Target, a glutathione peroxidase from Comamonadaceae (possibly one domain of it): MTNTTERPALPDHLSIDPRSPHHVAAVFEHDIGIRFNDKERMDVEEYCVSEGWIKVPAGKTVDRKGKPLLIKLKGKVEAFYR

Starting antibody Fv: VH: QVQLQESGPGLVAPSQSLSITCTVSGFSLSYHSINWVRQPPGKGLEWLGMIRGDDAKYYNSALKSRLSISKDNSKSQVFLKMNSLHTDDTARYYCARKAFKVLRYWGQGTTVTVSS VL: DIVLTQSPASLSASVGETVTITCRASGNIEGSLAWYQQKQGKSPQLLVYYPGFLVDGVPSRFSGSGSGTQYSLKINSLQPDDFGSYYCQHYFDAPPTFGGGTKLEIK

Folding the sequences together gives this model.
Amino acid sequence: MTNTTERPALPDHLSIDPRSPHHVAAVFEHDIGIRFNDKERMDVEEYCVSEGWIKVPAGKTVDRKGKPLLIKLKGKVEAFYR
Amino acid sequence: QVQLQESGPGLVAPSQSLSITCTVSGFSLSYHSINWVRQPPGKGLEWLGMIRGDDAKYYNSALKSRLSISKDNSKSQVFLKMNSLHTDDTARYYCARKAFKVLRYWGQGTTVTVSS
Amino acid sequence: DIVLTQSPASLSASVGETVTITCRASGNIEGSLAWYQQKQGKSPQLLVYYPGFLVDGVPSRFSGSGSGTQYSLKINSLQPDDFGSYYCQHYFDAPPTFGGGTKLEIK
């Protein structure tokens, strides 16, 4: 019996934020991991493999909406399904 | 539409074994993790274990010697077995499917009472 | 294993009040925390993950925050539908343990 959901190819550019144009809801039905410079990080909110960056929260600093400010870190990026 | 439903024995005697089946629909067990969680009456949630799409299994370390999780992908069923039951194992047992990293979809749960 | 300590264990509040529930982790979990709501007799329902992302359909009066070992769930302007139990859970590593819960009761 076939199920209705299969694992899509992981995009080159992906955001966890549902309001981002880079959000792909079907990917988030699955568990994914992000390695940055060969070490997995659990705090990645956005990545781009081809451009080589991730966006992560900037510590405890928040914007006017109460969301953590994000910083971009340049380096080697790998995304994978767990 | 993702659905999960637990089916269990209801009443079980101490020292016996518990078997619960989670029947799922709307997704493939080959690509998703199923977690087991229990809740004793009036108490909190306790994570029991999980089985991943690739059959990797993880168990609550305190219960690991008594727990076994398996599945049948073709029947869309996941199985929880717990041996050597105590009255403290009385609880509502849930199966839940992960989305991303969190337990997004929950069954209604099935109550198991361990009593003489 | 990472232990999550929720506080308070129970809380009484009136409709319209603002409440904050906390979850402290025994080690740094790097924001890997979710909040669940459980109403009497029902299954848990995911509210918030990564601590600030609301699940679709969750009212904006709910907000999660925190980093490192300290996390909170804030409920502004409490409504009757908000009373019940709240649980945090981490997903930093296995086992993904739950906090002990907070029962939110009407005053």

The site combines the target's stretch from Phe28 to Ile32 with a patch around Ile16 and the segment from Met42 to Glu45. CDR-H3 lies against the first, while CDR-L2 reaches the other two. Binder residues always carry VH or VL here, unlabelled residues are the target's, and numbering is sequential along each chain. All structures and binding effects are computed predictions, not experimental measurements.

The first mutant, VH F100S/VL Y91F, is predicted to weaken binding greatly. In the starting design, VH Phe100 nestles among Ile16, Phe28 and Ile32 and makes backbone hydrogen bonds with Phe28 and His30, whereas VL Tyr91 only grazes Met42. The mutant cannot be placed with confidence. Losing the ring from that hydrophobic cluster is the likelier cause, though the edits are not separated.

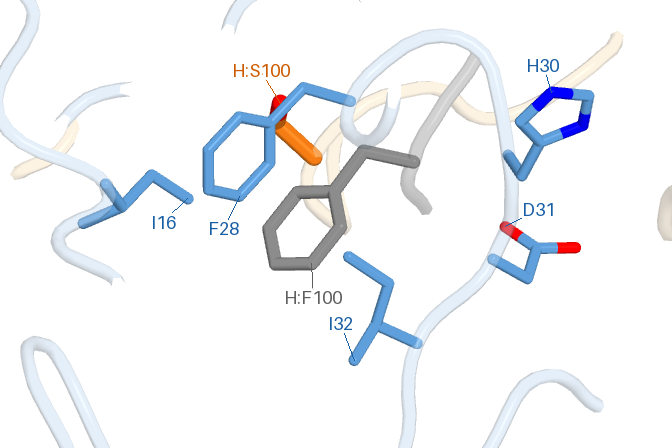
VH F100S with target Ile16, Phe28 and Ile32; in close-ups the old side chain is gray, the new one orange and the target's residues blue. Dashes in these pictures mark polar contacts in a single prediction; the text follows the consensus of the predictions, so the two can differ.

With VH R52Y, the modelled interaction gets much weaker. This CDR-H2 arginine rests against Arg82; the tyrosine touches both Arg82 and Asp31, and the pose shifts. VH Ser33 gains hydrogen bonds to Asp31, but VH Phe100 loses Ile32 and its bond to His30. The new contacts seem to come at the expense of CDR-H3's seating.

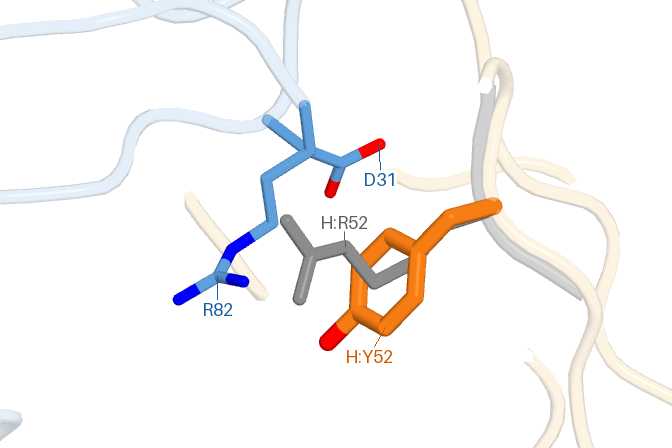
VH R52Y with target Asp31 and Arg82, the old binder laid onto the new pose.

VH K101S is predicted to weaken binding sharply. The CDR-H3 lysine forms a salt bridge with Asp31, hydrogen bonds to the Ile32 backbone and lies along Met42, despite the like charge of Arg82 nearby. No reliable pose emerges with serine, which presumably lacks both the reach and the charge for this role.

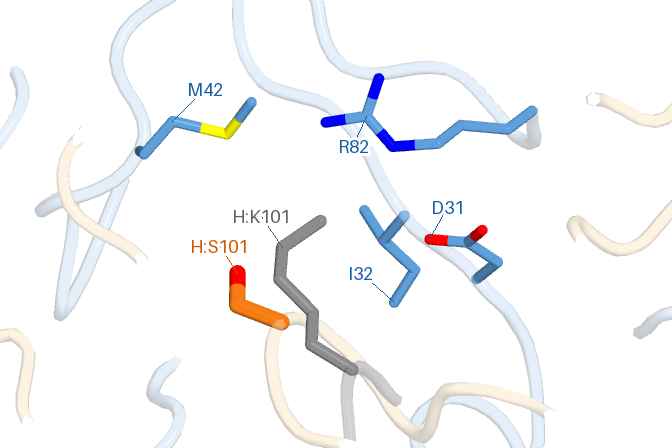
VH K101S with target Asp31, Ile32, Met42 and Arg82.

For VH R52I, the modelled interaction gets weaker. Isoleucine gives up the Arg82 contact and finds no steady replacement. Since tyrosine also fared poorly, the long, flexible arginine may simply fit here best, although contacts alone do not explain its advantage beside another arginine.

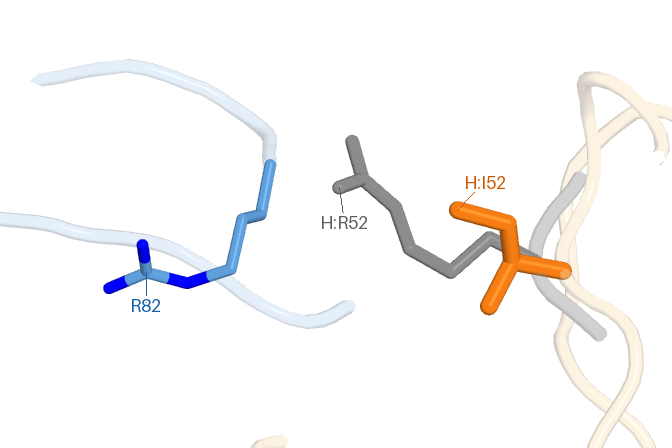
VH R52I with target Arg82.

VL G52R is predicted to strengthen binding. The CDR-L2 glycine has no lasting contact, whereas arginine forms a salt bridge with Glu45 and leans against Lys67 and Pro68. Nearby, VL Tyr50 lets go of Glu45 and trades a hydrogen bond to the Asp43 backbone for one to Met42. The gain plausibly comes from pairing an acidic residue while extending the interface. This mutant becomes the running best, and the edit is carried forward.

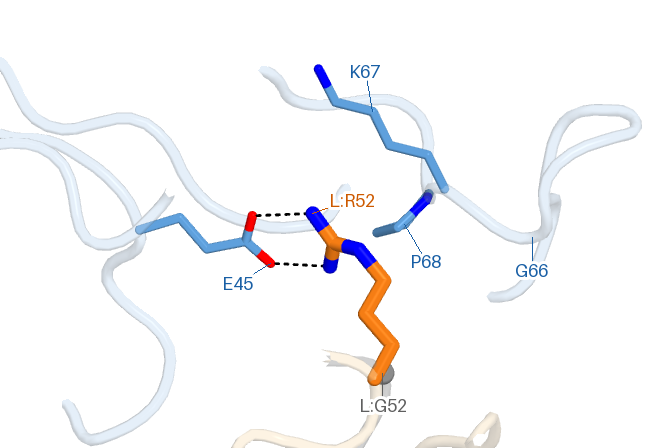
VL G52R with target Glu45, Lys67 and Pro68.

VH K101R/R104Q makes the modelled interaction much weaker. VH Arg101 still reaches Ile32 and Met42, but only a backbone hydrogen bond to Asp31 replaces the salt bridge. VH position 104 stays clear of the target with either residue. Positive charge alone may therefore be insufficient at VH 101, though an indirect effect of the second edit remains possible.

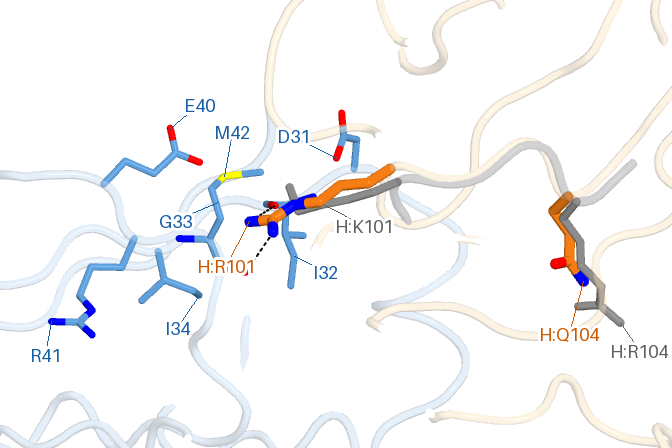
VH K101R/R104Q with target Asp31, Ile32 and Met42.

VH Y31E/A99R leaves predicted binding about the same. In CDR-H1, VH Glu31 touches Thr5 where the tyrosine touched Glu6 and Arg7. In CDR-H3, VH Arg99 keeps the alanine's contact with Glu29, adds a salt bridge to it and reaches Phe28, while VH Phe100 loses its bond to His30. Gains and losses may cancel, or the bridge may add little because VH Arg97 already pairs with Glu29. Neither edit is kept.

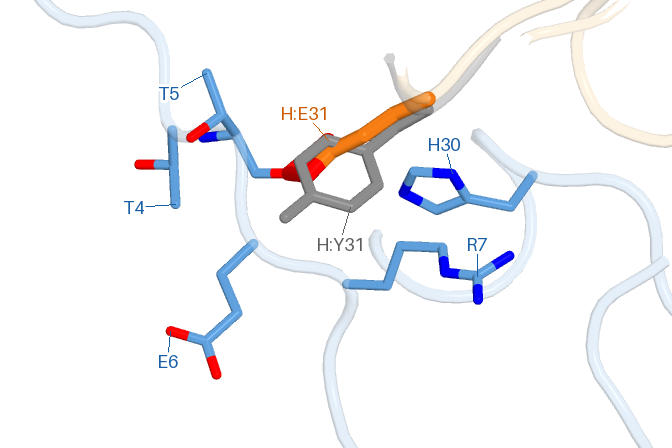
VH Y31E with target Thr5, Glu6 and Arg7.

A large weakening of binding is predicted for VH F100L/VL F92D. VH Leu100 holds on to Phe28 but misses Ile16 and Ile32, and VH Lys101 loses its bonds to Asp31 and Ile32. In CDR-L3, VL Asp92 scarcely meets Met42, which the phenylalanine rested against. Both edits shrink hydrophobic contact, so either could contribute.

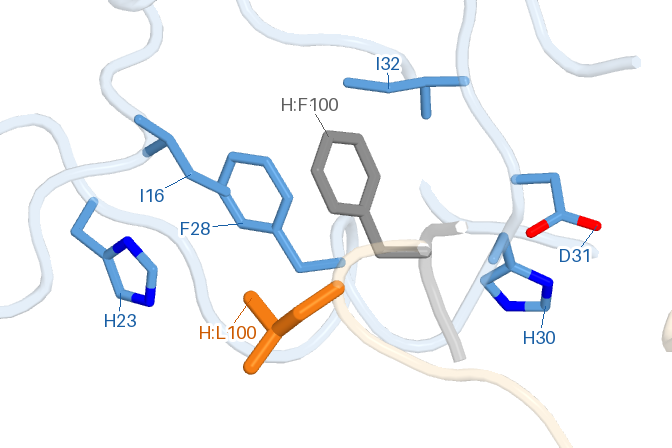
VH F100L with target Ile16, Phe28 and Ile32.

The modelled interaction also gets much weaker with VH F100S/Y105W. VH Ser100 retains only the backbone bond to Phe28, and the salt bridge from VH Lys101 to Asp31 disappears. VH Tyr105 lies against Glu29 and hydrogen bonds to it, but tryptophan does neither. The blame cannot be divided, although backbone pairing alone appears unable to hold CDR-H3 in place.

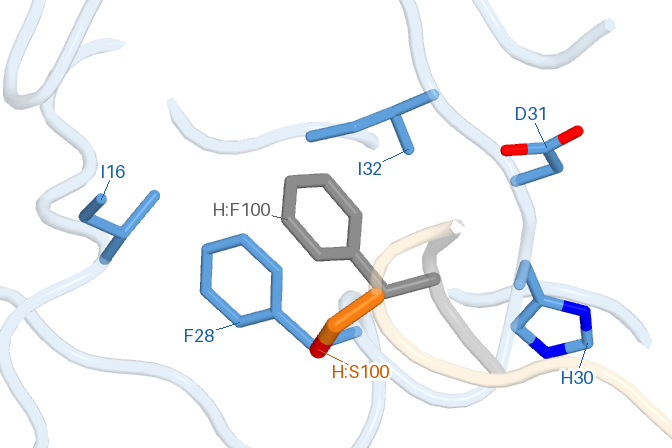
VH F100S with target Ile16, Phe28 and Ile32.

VH F100Y leaves the modelled interaction essentially unchanged. Tyrosine preserves the contacts with Ile16, Phe28 and Ile32 and the backbone bonds to Phe28 and His30. This suggests that the aromatic ring is what the cluster needs, with a hydroxyl tolerated but unrewarded. The running best keeps phenylalanine.

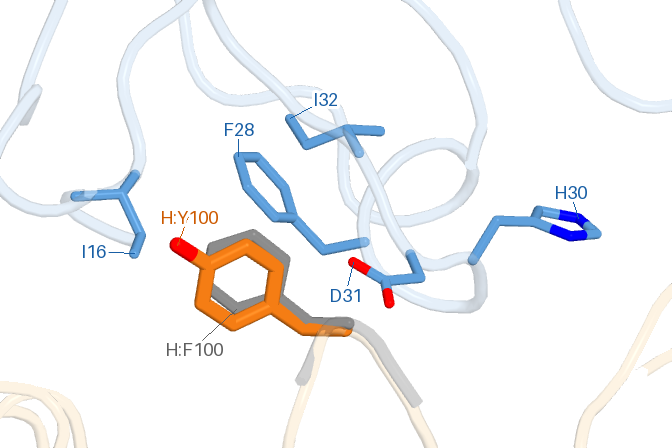
VH F100Y with target Ile16, Phe28 and Ile32.

With VH F27T/VL Y50H, the modelled interaction gets stronger. VH Phe27 in CDR-H1 only brushes Asn3, and threonine makes no steady contact. VL His50 keeps the tyrosine's contact with Ile16 and hydrogen bond to the Val44 backbone, but drops the packing against Val44 and the bond to Met42. VL Tyr49 gains contact with Ile16. These changes do not clearly explain the gain or assign it to either edit. Both are carried forward in the new running best.

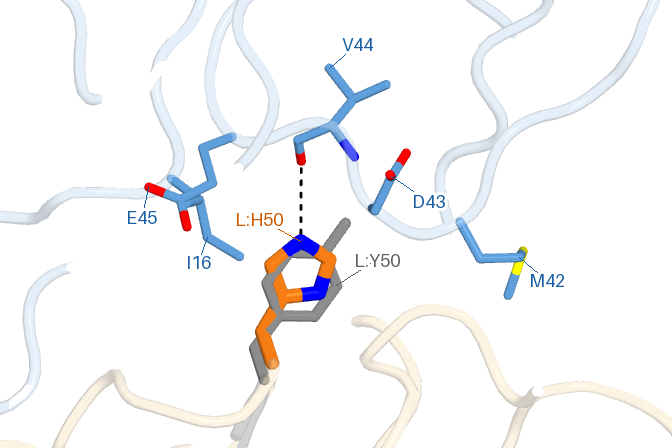
VL Y50H with target Ile16, Met42 and Val44.

VH Y31E, now alone, has little effect on predicted binding. The tyrosine spans Thr5, Glu6 and Arg7, while glutamate touches only Arg7, without a salt bridge. That broader coverage of the target's N-terminal loop apparently counts for little, and the edit is not kept.

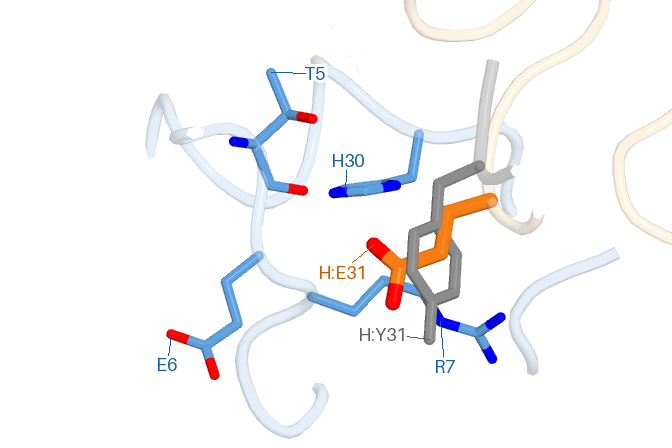
VH Y31E with target Thr5, Glu6 and Arg7.

VH Y105L is predicted to weaken binding. Leucine loses the tyrosine's hydrogen bond and packing with Glu29, and the damage spreads: VH His32 no longer lies against Glu29, and VH Arg97 loses its bond to that residue's backbone. As tryptophan also failed to reach Glu29, the tyrosine's hydroxyl and shape probably help organise the group around it.

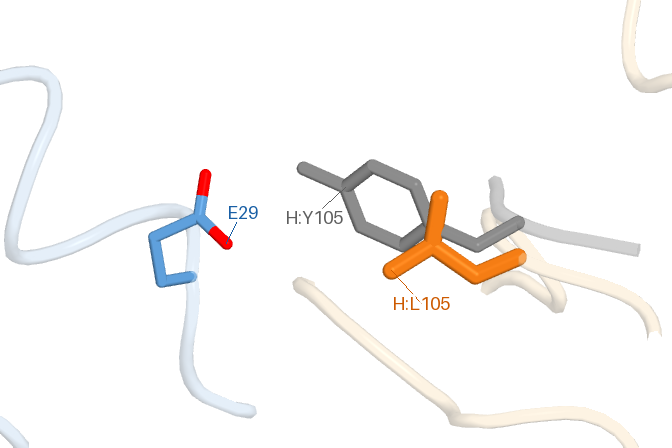
VH Y105L with target Glu29.

The modelled interaction stays about level with VH Y31R. Arginine touches only Arg7, placing like charges close together. With either charge tolerated, this position appears to lie at a forgiving edge of the interface. The running best is unchanged.

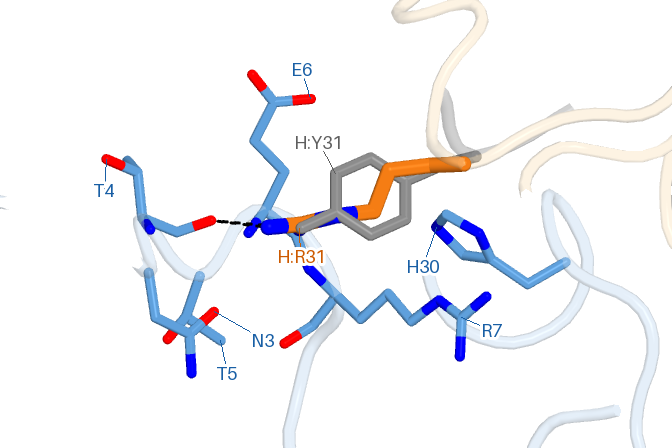
VH Y31R with target Thr5, Glu6 and Arg7.

VH Y31E/VL H50Y is predicted to weaken binding. VH Glu31 touches Thr5 and Arg7. The restored VL Tyr50 regains its packing against Val44 and bond to the Met42 backbone, while VH Lys101 loses contact with Met42. Because VH Y31E alone was neutral on this background, the result points to histidine as the better residue at VL 50. Its smaller ring may leave more room around Met42, even though tyrosine itself touches more of the target.

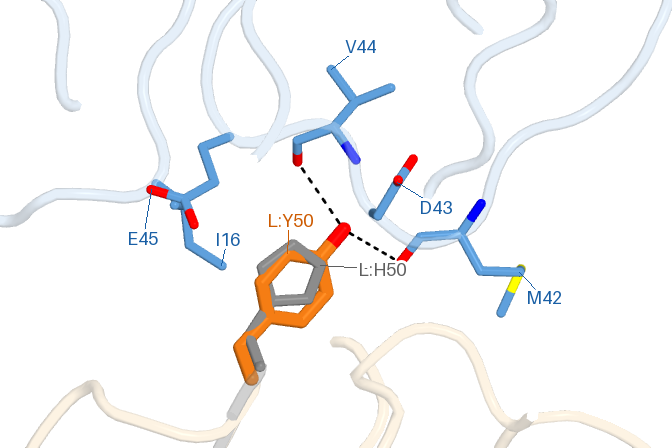
VL H50Y with target Ile16, Met42 and Val44.

Under VL E30I/F53N, the modelled interaction gets weaker. In CDR-L1, VL Ile30 touches Met42 and Asp43, removing the glutamate's like charge beside Asp43 but also its hydrogen bond to the Met42 backbone. VL Phe53 covers Ile16, Asp17 and Glu45, whereas asparagine just skims Ile16. VL His50 gains a bond to Glu45 but loses the one to Val44. Reduced cover over Ile16 is a plausible cause, though neither edit is isolated.

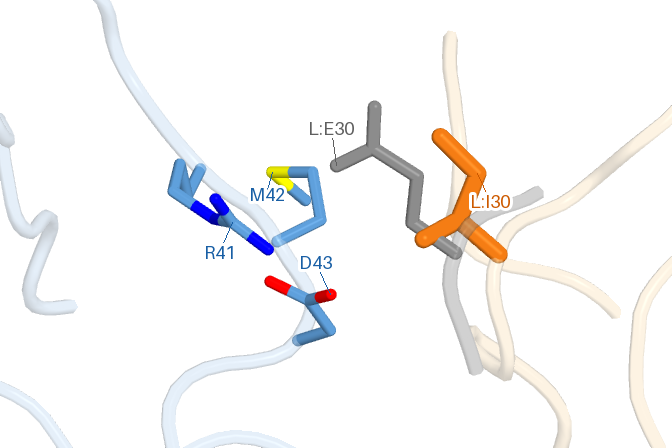
VL E30I with target Met42 and Asp43.

Binding is predicted to weaken with VL F92E. Glutamate still touches Met42, but VL His50 loses its bond to the Val44 backbone. Together with the earlier aspartate, this suggests that a carboxylate is a poor substitute for a ring against the nonpolar methionine, particularly near the acidic Asp43.

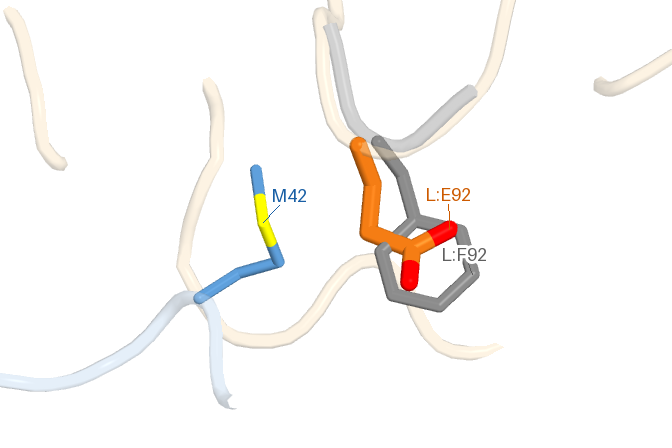
VL F92E with target Met42.

VH F100V/VL Y49R makes the modelled interaction far weaker. VH Val100 touches Phe28 and has a backbone bond to His30, but reaches neither Ile16 nor Ile32. The framework residue VL Arg49 still meets Ile16, as the tyrosine did. VH Lys101 loses its bridge to Asp31, and VL His50 its bond to Val44. The pattern resembles the other non-aromatic edits at VH 100, although the arginine may share responsibility.

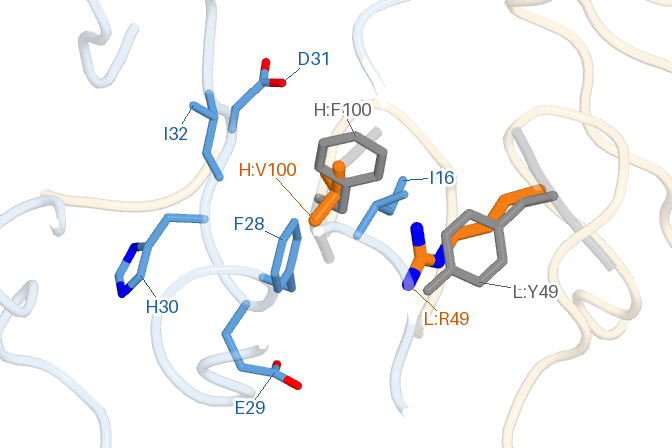
VH F100V/VL Y49R with target Ile16, Phe28, Asp31 and Ile32.

The overall best design carries VH F27T and VL Y50H/G52R. Its modelled interaction is much stronger than the starting design's, and its interface is predicted with confidence.

Final sequence: VH: QVQLQESGPGLVAPSQSLSITCTVSGTSLSYHSINWVRQPPGKGLEWLGMIRGDDAKYYNSALKSRLSISKDNSKSQVFLKMNSLHTDDTARYYCARKAFKVLRYWGQGTTVTVSS VL: DIVLTQSPASLSASVGETVTITCRASGNIEGSLAWYQQKQGKSPQLLVYHPRFLVDGVPSRFSGSGSGTQYSLKINSLQPDDFGSYYCQHYFDAPPTFGGGTKLEIK

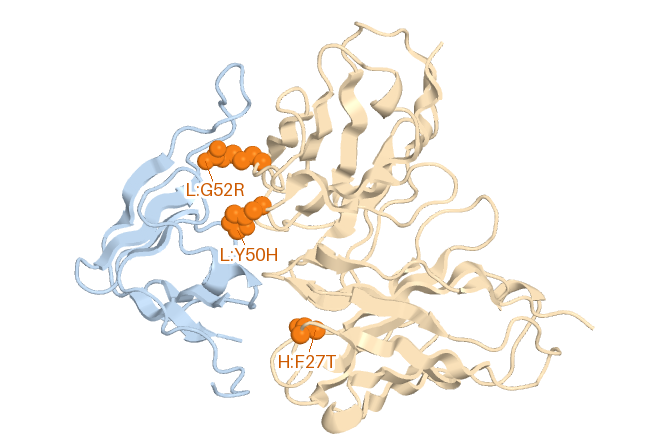
The whole final complex, with the target pale blue, the binder pale orange and the side chains that differ from the start as orange spheres.

Against this target, the predictions favor a CDR-H3 with phenylalanine or tyrosine at VH 100, filling the space among Ile16, Phe28 and Ile32, and lysine at VH 101, paired with Asp31. They favor tyrosine at VH 105 to hold Glu29 alongside VH Arg97, and arginine at VH 52. On the light chain, they favor arginine at VL 52 to pair with Glu45, histidine over tyrosine at VL 50, and phenylalanine at VL 92 against Met42. The ring at VL 53 also looks worth keeping, on less direct evidence. VH 31 accepts either charge, and the separate value of VH Thr27 is unknown.

The predictions argue against small or aliphatic residues at VH 100, although each was tried only alongside another edit. They also disfavor acidic residues at VL 92, and any edit that adds local contacts while unseating CDR-H3 from the stretch between Phe28 and Ile32.